# An antibody Fv against an archaeal arsenate reductase

An arginine in a short loop between helices, flanked by a tyrosine and an isoleucine, marks this site on an archaeal arsenate reductase (glutaredoxin). Its long side chain offers both a positive charge and a surface to pack against.

Target sequence: MKYYHNPRCSKSRQGLEFIPSNCKIILYLKEDVSADDYASILQRYDGNVLDLLRNQELPAKGVNFNSYRIDELAEFLTQNPIVLQRPILDDGESIIIGRPVENISTHLNI

Starting Fv: VH: QVQLKQSGPGLVQPSQSLSITCTVSGFSLTDYNVHWVRQSPGKGLEWLGVIFVDGTTYYNTPFTSRLSINKDNSKSQVFFKMNSLQSNDTAIYYCARDNILQYGLFQYWGQGTLVTVSA VL: DILLTQSPVILSVSPGERVSFSCRASQSISKYLHWYQQRTNGSPRLLIKYAKYRSSGIPSRFSGSGSGTDFTLSINSVESEDIADYYCQQSHTKTATFGAGTKLELK

The predicted pose of the binder on its target:
């Protein structure tokens, strides 16, 4: 189980309160998240993949993400990790975006 | 709920045009691409083309001269038109939604439209 | 165009048995291989995406494996509702292609 966390984000801090102690906390803005790890998130997410992106961030402005393949978007995220939506819970199968943060507590059955 | 509902004719005369409307609900055509696939006993499942969220299109090579896909985002409708039908165009025609950025992953399908081209 | 070859053409099994479906690509398609179920008079239903990931709502008895050119769909304990045709499809190229299908039937 992994939790993609930004300590400067209030939703990310709120969602952290639901996370069990054995969950690995990934500080994705400080740690190198591999292109393969990003690609796995993008492939497993069952909703609109654009929900995983923060389109308001400067690196995302003017980009036509609809023309990207998964590998291209994964590489883009390695170069521009601020564009990743947070928080993200990865329980090994499902990818949960904590927006609203209750998506996390509902998934964990709390 | 995500739904794709198809219309269109059942019986078509040779050399006539086929028109099918795919009306979508539960998602916006500004967020997802719509593809067209047909299924026939002779050729099985055959991909025909796509209309992207920005309204641009890409067609399978054999169909580029006679296929036209358009949409109206405000009406949630995708329009499929194919000209110069022949008997080997008899098939079930489907519209299908991919998952955005997961190009060519057909998450949801319409119910299909059986098109029979008479001899 | 990328050719997908599915085998066998027909699988006949008893309820509770394990079954495997084969799909082979004419060239490497990396992990861009998806599996669909089609019941009689139904539309295709996405089962497995990117060779190994179950789509939402797909029972855990379905699994997928492979990469490159050789791919496998498995059902670890067949149920009567699994009677259908099964297709592989590649999205490695902009023009999608499908295999000819494998029919699953009960003995």
């Amino acid at each position: 189980m992994k939790y993609y966390h930004n300590p400067r984000c209030s939703k990310s801090r709120q969602g952290l309160e639901f996370i069990p102690s054995n969950c690995k906390i990934i500080l994705y803005l400080k740690e190198d998240v591999s292109a393969d790890d990003y690609a796995s998130i993008l492939q497993r997410y069952d909703g609109n993949v654009l929900d995983l992106l923060r389109n308001q961030e400067l690196p995302a402005k003017g980009v036509n993400f609809n023309s990207y393949r998964i590998d291209e978007l994964a590489e883009f995220l390695t170069q521009n990790p601020i564009v990743l939506q947070r928080p993200i819970l990865d329980d090994g199968e499902s990818i949960i975006i904590g927006r609203p943060v209750e998506n996390i507590s509902t998934h964990l059955n709390i | 709920q995500v739904q794709l509902k198809q219309s269109g004719p059942g019986l078509v005369q040779p050399s006539q045009s086929l028109s099918i409307t795919c009306t979508v609900s539960g998602f916006s055509l500004t967020d997802y691409n719509v593809h067209w696939v047909r299924q026939s006993p002779g050729k099985g499942l055959e991909w025909l083309g796509v209309i992207f969220v920005d309204g641009t299109t890409y067609y399978n090579t054999p169909f580029t001269s006679r296929l036209s896909i358009n949409k109206d985002n405000s009406k949630s409708q995708v329009f499929f038109k194919m000209n110069s039908l022949q008997s080997n165009d008899t098939a079930i025609y489907y519209c299908a939604r991919d998952n955005i950025l997961q190009y060519g992953l057909f998450q949801y399908w319409g119910q299909g439209t059986l098109v029979t081209v008479s001899a | 165009d990328i050719l997908l070859t599915q085998s066998p053409v027909i699988l006949s099994v008893s309820p509770g048995e394990r079954v495997s479906f084969s799909c082979r690509a004419s060239q490497s398609i990396s992990k861009y291989l998806h599996w669909y179920q089609q019941r009689t008079n139904g539309s295709p239903r996405l089962l497995i995406k990117y060779a190994k990931y179950r789509s939402s709502g797909i029972p855990s008895r379905f699994s997928g494996s492979g990469s490159g050119t050789d791919f496998t769909l498995s059902i670890n304990s067949v149920e009567s509702e699994d009677i259908a045709d099964y297709y592989c499809q590649q999205s490695h190229t902009k023009t999608a292609t499908f295999g000819a299908g494998t029919k699953l039937e009960l003995k």

Every structure here is a prediction, and every effect on binding is computed from those structures, not measured. HC and LC mark the antibody's heavy and light chains, each numbered sequentially; residues without a prefix belong to the target. Each round modifies the baseline, the best design so far.

## Around R69 and the Q43 helix

Round 1 pairs HC L101V with LC H92D. The leucine, in CDR-H3, packs against V49, L50 and F65, while the histidine, in CDR-L3, only grazes R69. The modelled interface improves, and both swaps enter the baseline. HC V101 just brushes N66, Y68 and I70, but LC D92 makes a salt bridge and a backbone hydrogen bond with R69, and HC Q107 gains a hydrogen bond to D46. The new charge pair is a plausible cause, though neither swap is tested alone.

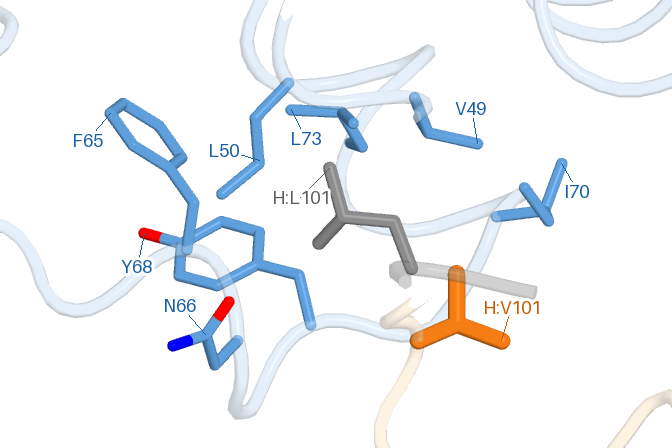
HC L101V near V49, L50, F65 and I70, with the old side chain gray, the new one orange and target residues blue. Throughout, dashed lines are the polar contacts of just the one model drawn; the text goes by what most predictions agree on, which may be fewer bonds.

Round 2 tries LC Y32G and LC D92I. The CDR-L1 tyrosine lies against R69 and hydrogen-bonds to D71; the aspartate holds the new salt bridge. The modelled interface deteriorates sharply, leaving no reliable pose. Stripping two partners from R69 at once is the likely reason.

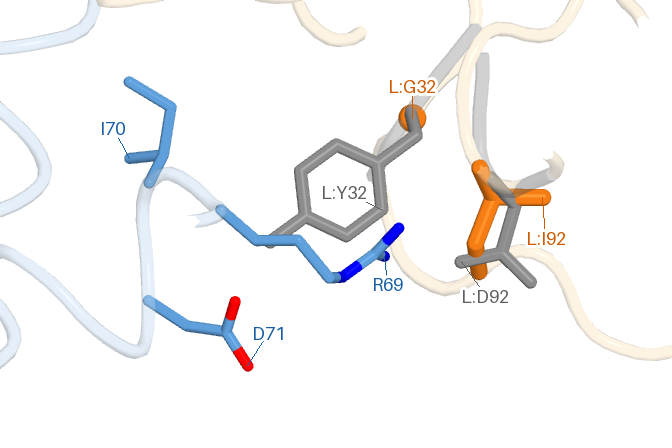
LC Y32G and LC D92I, laid onto the earlier design's pose, beside R69, I70 and D71.

Round 3 makes LC Y32F alone, keeping the ring that meets R69 and removing the hydroxyl that reaches D71. Again the modelled interface deteriorates severely, and the antibody cannot be placed with confidence. A ring alone appears insufficient at this polar spot.

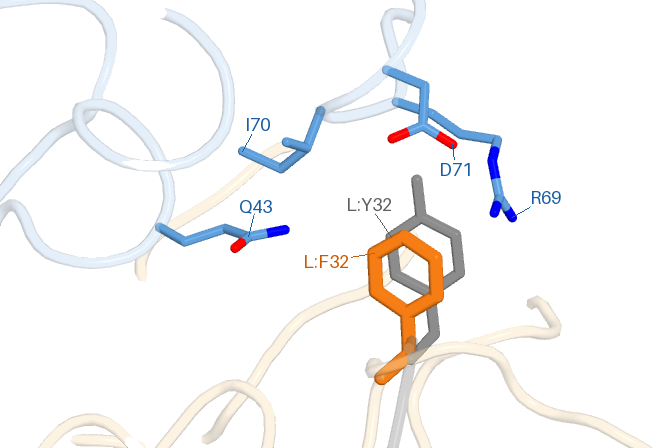
LC Y32F with Q43, R69, I70 and D71.

In round 4, LC Y50D replaces a CDR-L2 tyrosine packed against Q43 and I70. A large deterioration of the modelled interface follows, with no dependable pose. A short, charged aspartate probably cannot cover the surface that the ring spans.

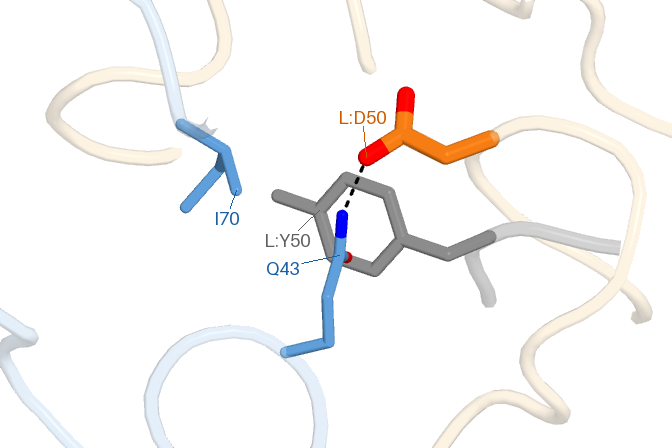
LC Y50D with Q43 and I70.

Round 5 combines LC Y32A, at the R69 and D71 contact, with LC Y53W, where the tyrosine hydrogen-bonds to S40 and rests on Q43 and R44. The modelled interface deteriorates. The alanine has no stable contact, while the tryptophan stays on R44 and bonds to Q43 instead of S40. HC V53 and HC Q102 gain contacts, and LC K49 loses its bond to the Y45 backbone. Either lost tyrosine could account for the decline.

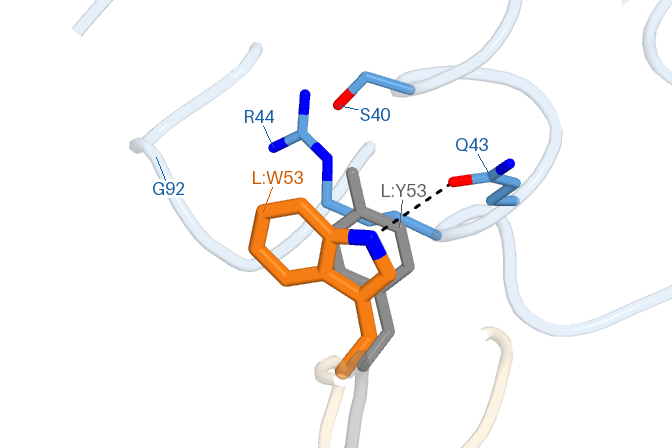
LC Y53W with S40, Q43 and R44.

## CDR-H3 and the neighboring light-chain loops

Round 6 brings HC N99Q and LC S91D. The asparagine sits at the edge of G47 and V49, and the serine has no consistent target contact. The modelled interface is essentially unchanged, so neither swap is kept. HC Q99 skims Y45, D46, G47 and V49, LC D91 hardly reaches R69, and LC Y32 loses its bond to D71. That bond alone may therefore not explain the phenylalanine result.

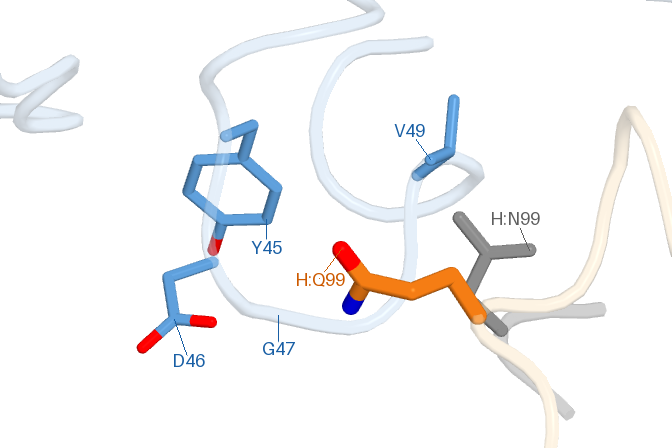
HC N99Q with Y45, D46, G47 and V49.

Round 7 swaps two CDR-H3 glutamines through HC Q102K and HC Q107S. The first lightly touches Y68, and the second hydrogen-bonds to D46. Together they make the modelled interface deteriorate. The lysine packs on S67 and Y68, but the serine, probably too short, leaves D46, and HC I100 comes away from N66.

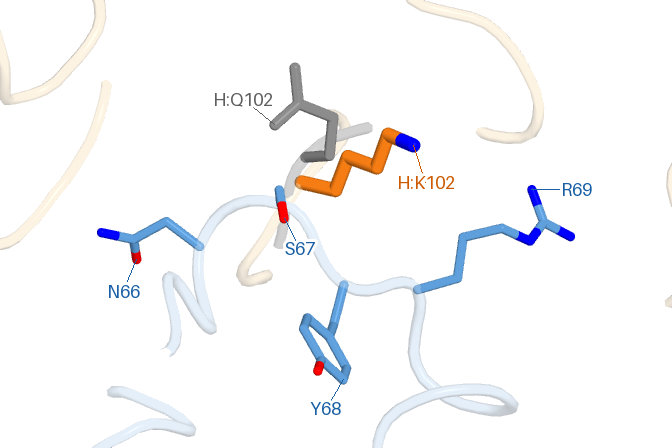
HC Q102K with N66, S67, Y68 and R69.

Round 8 applies LC Y32E and LC Y50L to the tyrosines facing R69 and D71, and Q43 and I70, respectively. The modelled interface deteriorates heavily, and no trustworthy pose emerges. Glutamate could be repelled by D71, and leucine lacks a broad, flat face, but their effects cannot be separated.

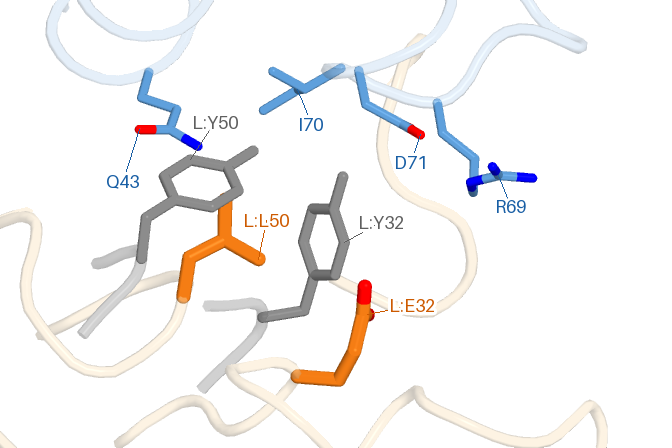
LC Y32E and LC Y50L with Q43, R69, I70 and D71.

Round 9 takes HC N99Q by itself, starting from the asparagine's faint contact with G47 and V49. The modelled interface improves, and the swap joins the baseline. The glutamine hydrogen-bonds to the backbone of Y45 and G47, although LC Y32 stops packing on R69. One extra methylene seems to bring the amide within reach of the loop, and LC S91D probably cancelled this benefit in round 6.

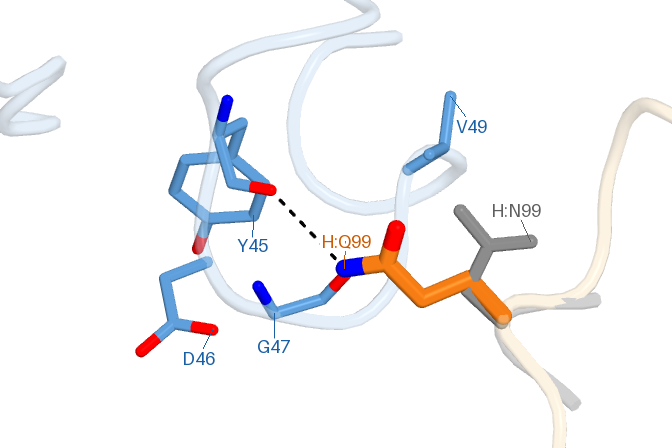
HC N99Q beside Y45, D46, G47 and V49.

## The helix face and the rim

Round 10 changes CDR-L2 with LC Y50R and LC R54L. The tyrosine covers Q43 and I70, and the arginine forms a salt bridge with E93. The result is a steep deterioration of the modelled interface, without a credible pose. Losing the ring fits the other LC Y50 variants, though the removed charge pair may also matter.

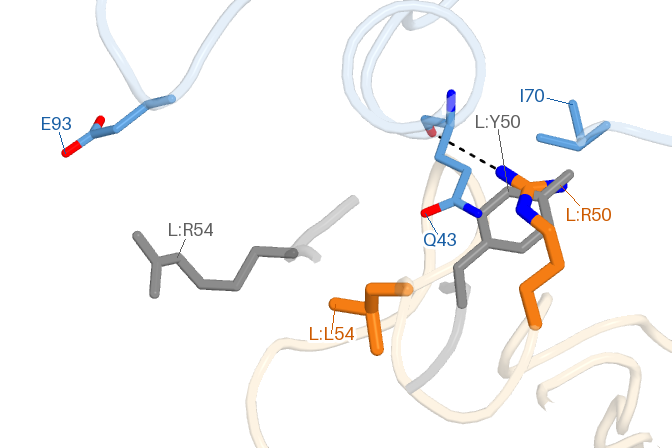
LC Y50R and LC R54L with Q43, I70 and E93.

Round 11 introduces HC D31S and LC K31T. The CDR-H1 aspartate bonds to N48 through its backbone, and the CDR-L1 lysine leans on Q43. The modelled interface improves, and both are carried forward. The serine keeps the backbone bond, while the threonine scarcely meets Q43. These contacts do not explain the gain.

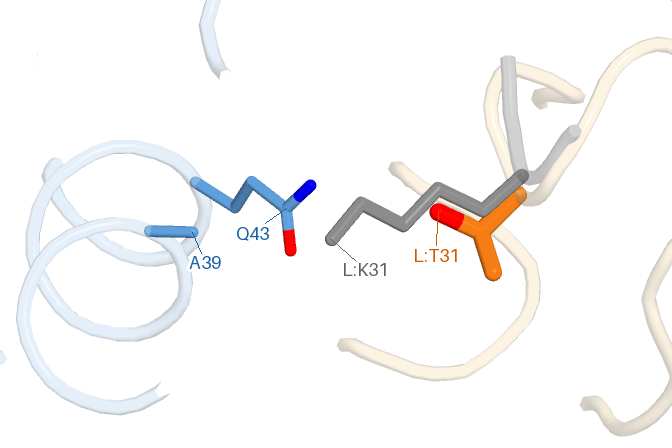
LC K31T with A39 and Q43.

Round 12 tests HC V53L and LC Y53H. The CDR-H2 valine grazes N66; the tyrosine bonds to S40 and packs on Q43 and R44. Here the modelled interface deteriorates. The leucine packs against N66, and the histidine keeps the helix packing but bonds to Q43. As with tryptophan, the S40 bond disappears, hinting that tyrosine's hydroxyl is useful, though both variants include a second swap.

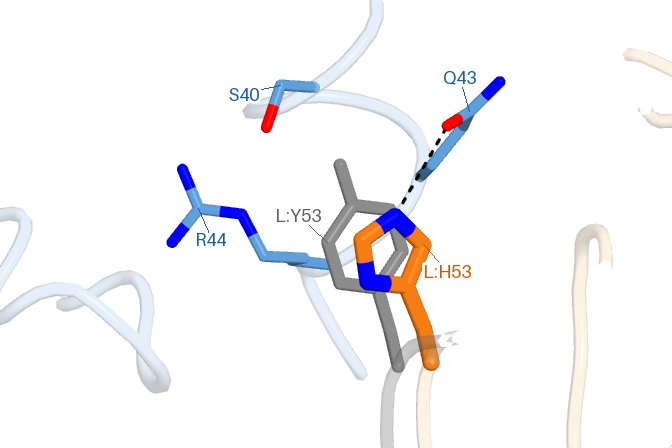
LC Y53H with S40, Q43 and R44.

## The heavy-chain loops and the N66 stretch

Round 13 isolates HC Q102K. In this baseline the glutamine packs on R69 and I70, bonds to the I70 backbone and shares a backbone-to-backbone bond with Y68. The modelled interface deteriorates. The lysine lies along S67, Y68 and R69 without those bonds, and HC I100 again leaves N66, although LC Y32 gains contacts with R69, I70 and D71. A neutral amide probably suits the neighborhood of R69 better than another positive charge.

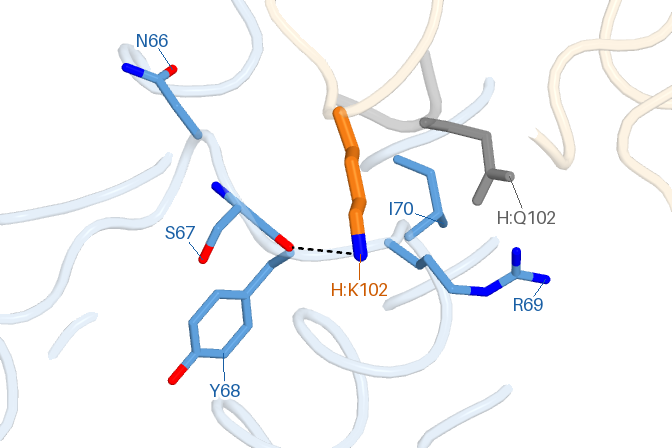
HC Q102K with N66, S67, Y68, R69 and I70.

Round 14 makes HC Y58K at a CDR-H2 position with no persistent target contact. The modelled interface holds about level, and the baseline stays. The lysine also finds no partner, as expected away from the target.

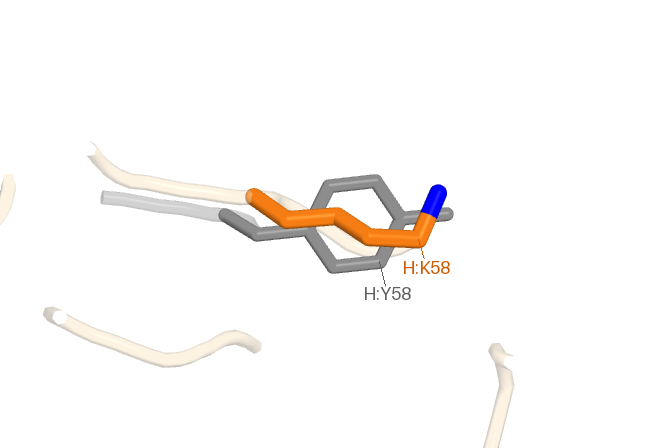
HC Y58K, with no target residue close enough to draw.

Round 15 combines HC I100G and HC L105P. The isoleucine packs on L50 and N66, while the leucine makes no lasting target contact. The modelled interface improves, and both are kept. The glycine's backbone bonds to N66, and the proline remains out of contact. HC V101 moves from I70 to L50, HC Q102 shifts its backbone bond from Y68 to N66, and LC Y32 replaces it against R69. The pair may reshape CDR-H3 so that its backbone fits more closely.

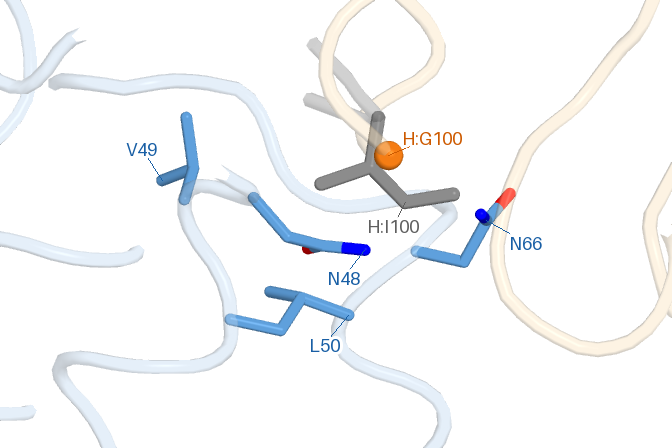
HC I100G with N48, V49, L50 and N66.

## What the target wants

The round 15 design is the best overall, with a confidently predicted interface far better than the starting one. It carries HC D31S, N99Q, I100G, L101V and L105P, plus LC K31T and H92D.

Final Fv: VH: QVQLKQSGPGLVQPSQSLSITCTVSGFSLTSYNVHWVRQSPGKGLEWLGVIFVDGTTYYNTPFTSRLSINKDNSKSQVFFKMNSLQSNDTAIYYCARDQGVQYGPFQYWGQGTLVTVSA VL: DILLTQSPVILSVSPGERVSFSCRASQSISTYLHWYQQRTNGSPRLLIKYAKYRSSGIPSRFSGSGSGTDFTLSINSVESEDIADYYCQQSDTKTATFGAGTKLELK

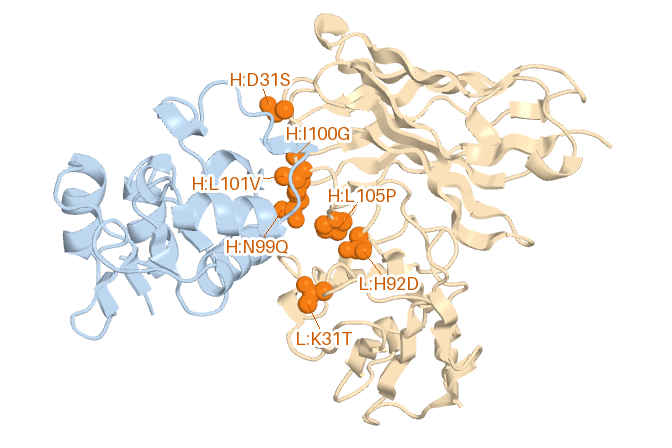
The whole final complex, with the target pale blue, the binder pale orange and side chains that differ from the start as orange spheres.

The predictions favor tyrosines at LC 32, against R69, I70 and D71, and at LC 50, across Q43 and I70. More tentatively, they favor tyrosine at LC 53 for S40 and aspartate at LC 92 for R69. The best model also retains LC K49 and LC R54 as positive partners for D46 and E93.

On the heavy chain, they favor glutamine at HC 99 to reach the Y45–G47 backbone, and glutamine over lysine at HC 102. HC G100 lies close to N66, HC V101 covers hydrophobic V49 and L50, and HC Q107 bonds to D46, though none of these was varied alone. The changes to avoid, by these predictions, are replacing the three light-chain tyrosines, adding a positive charge at HC 102 and, probably, placing a second aspartate at LC 91.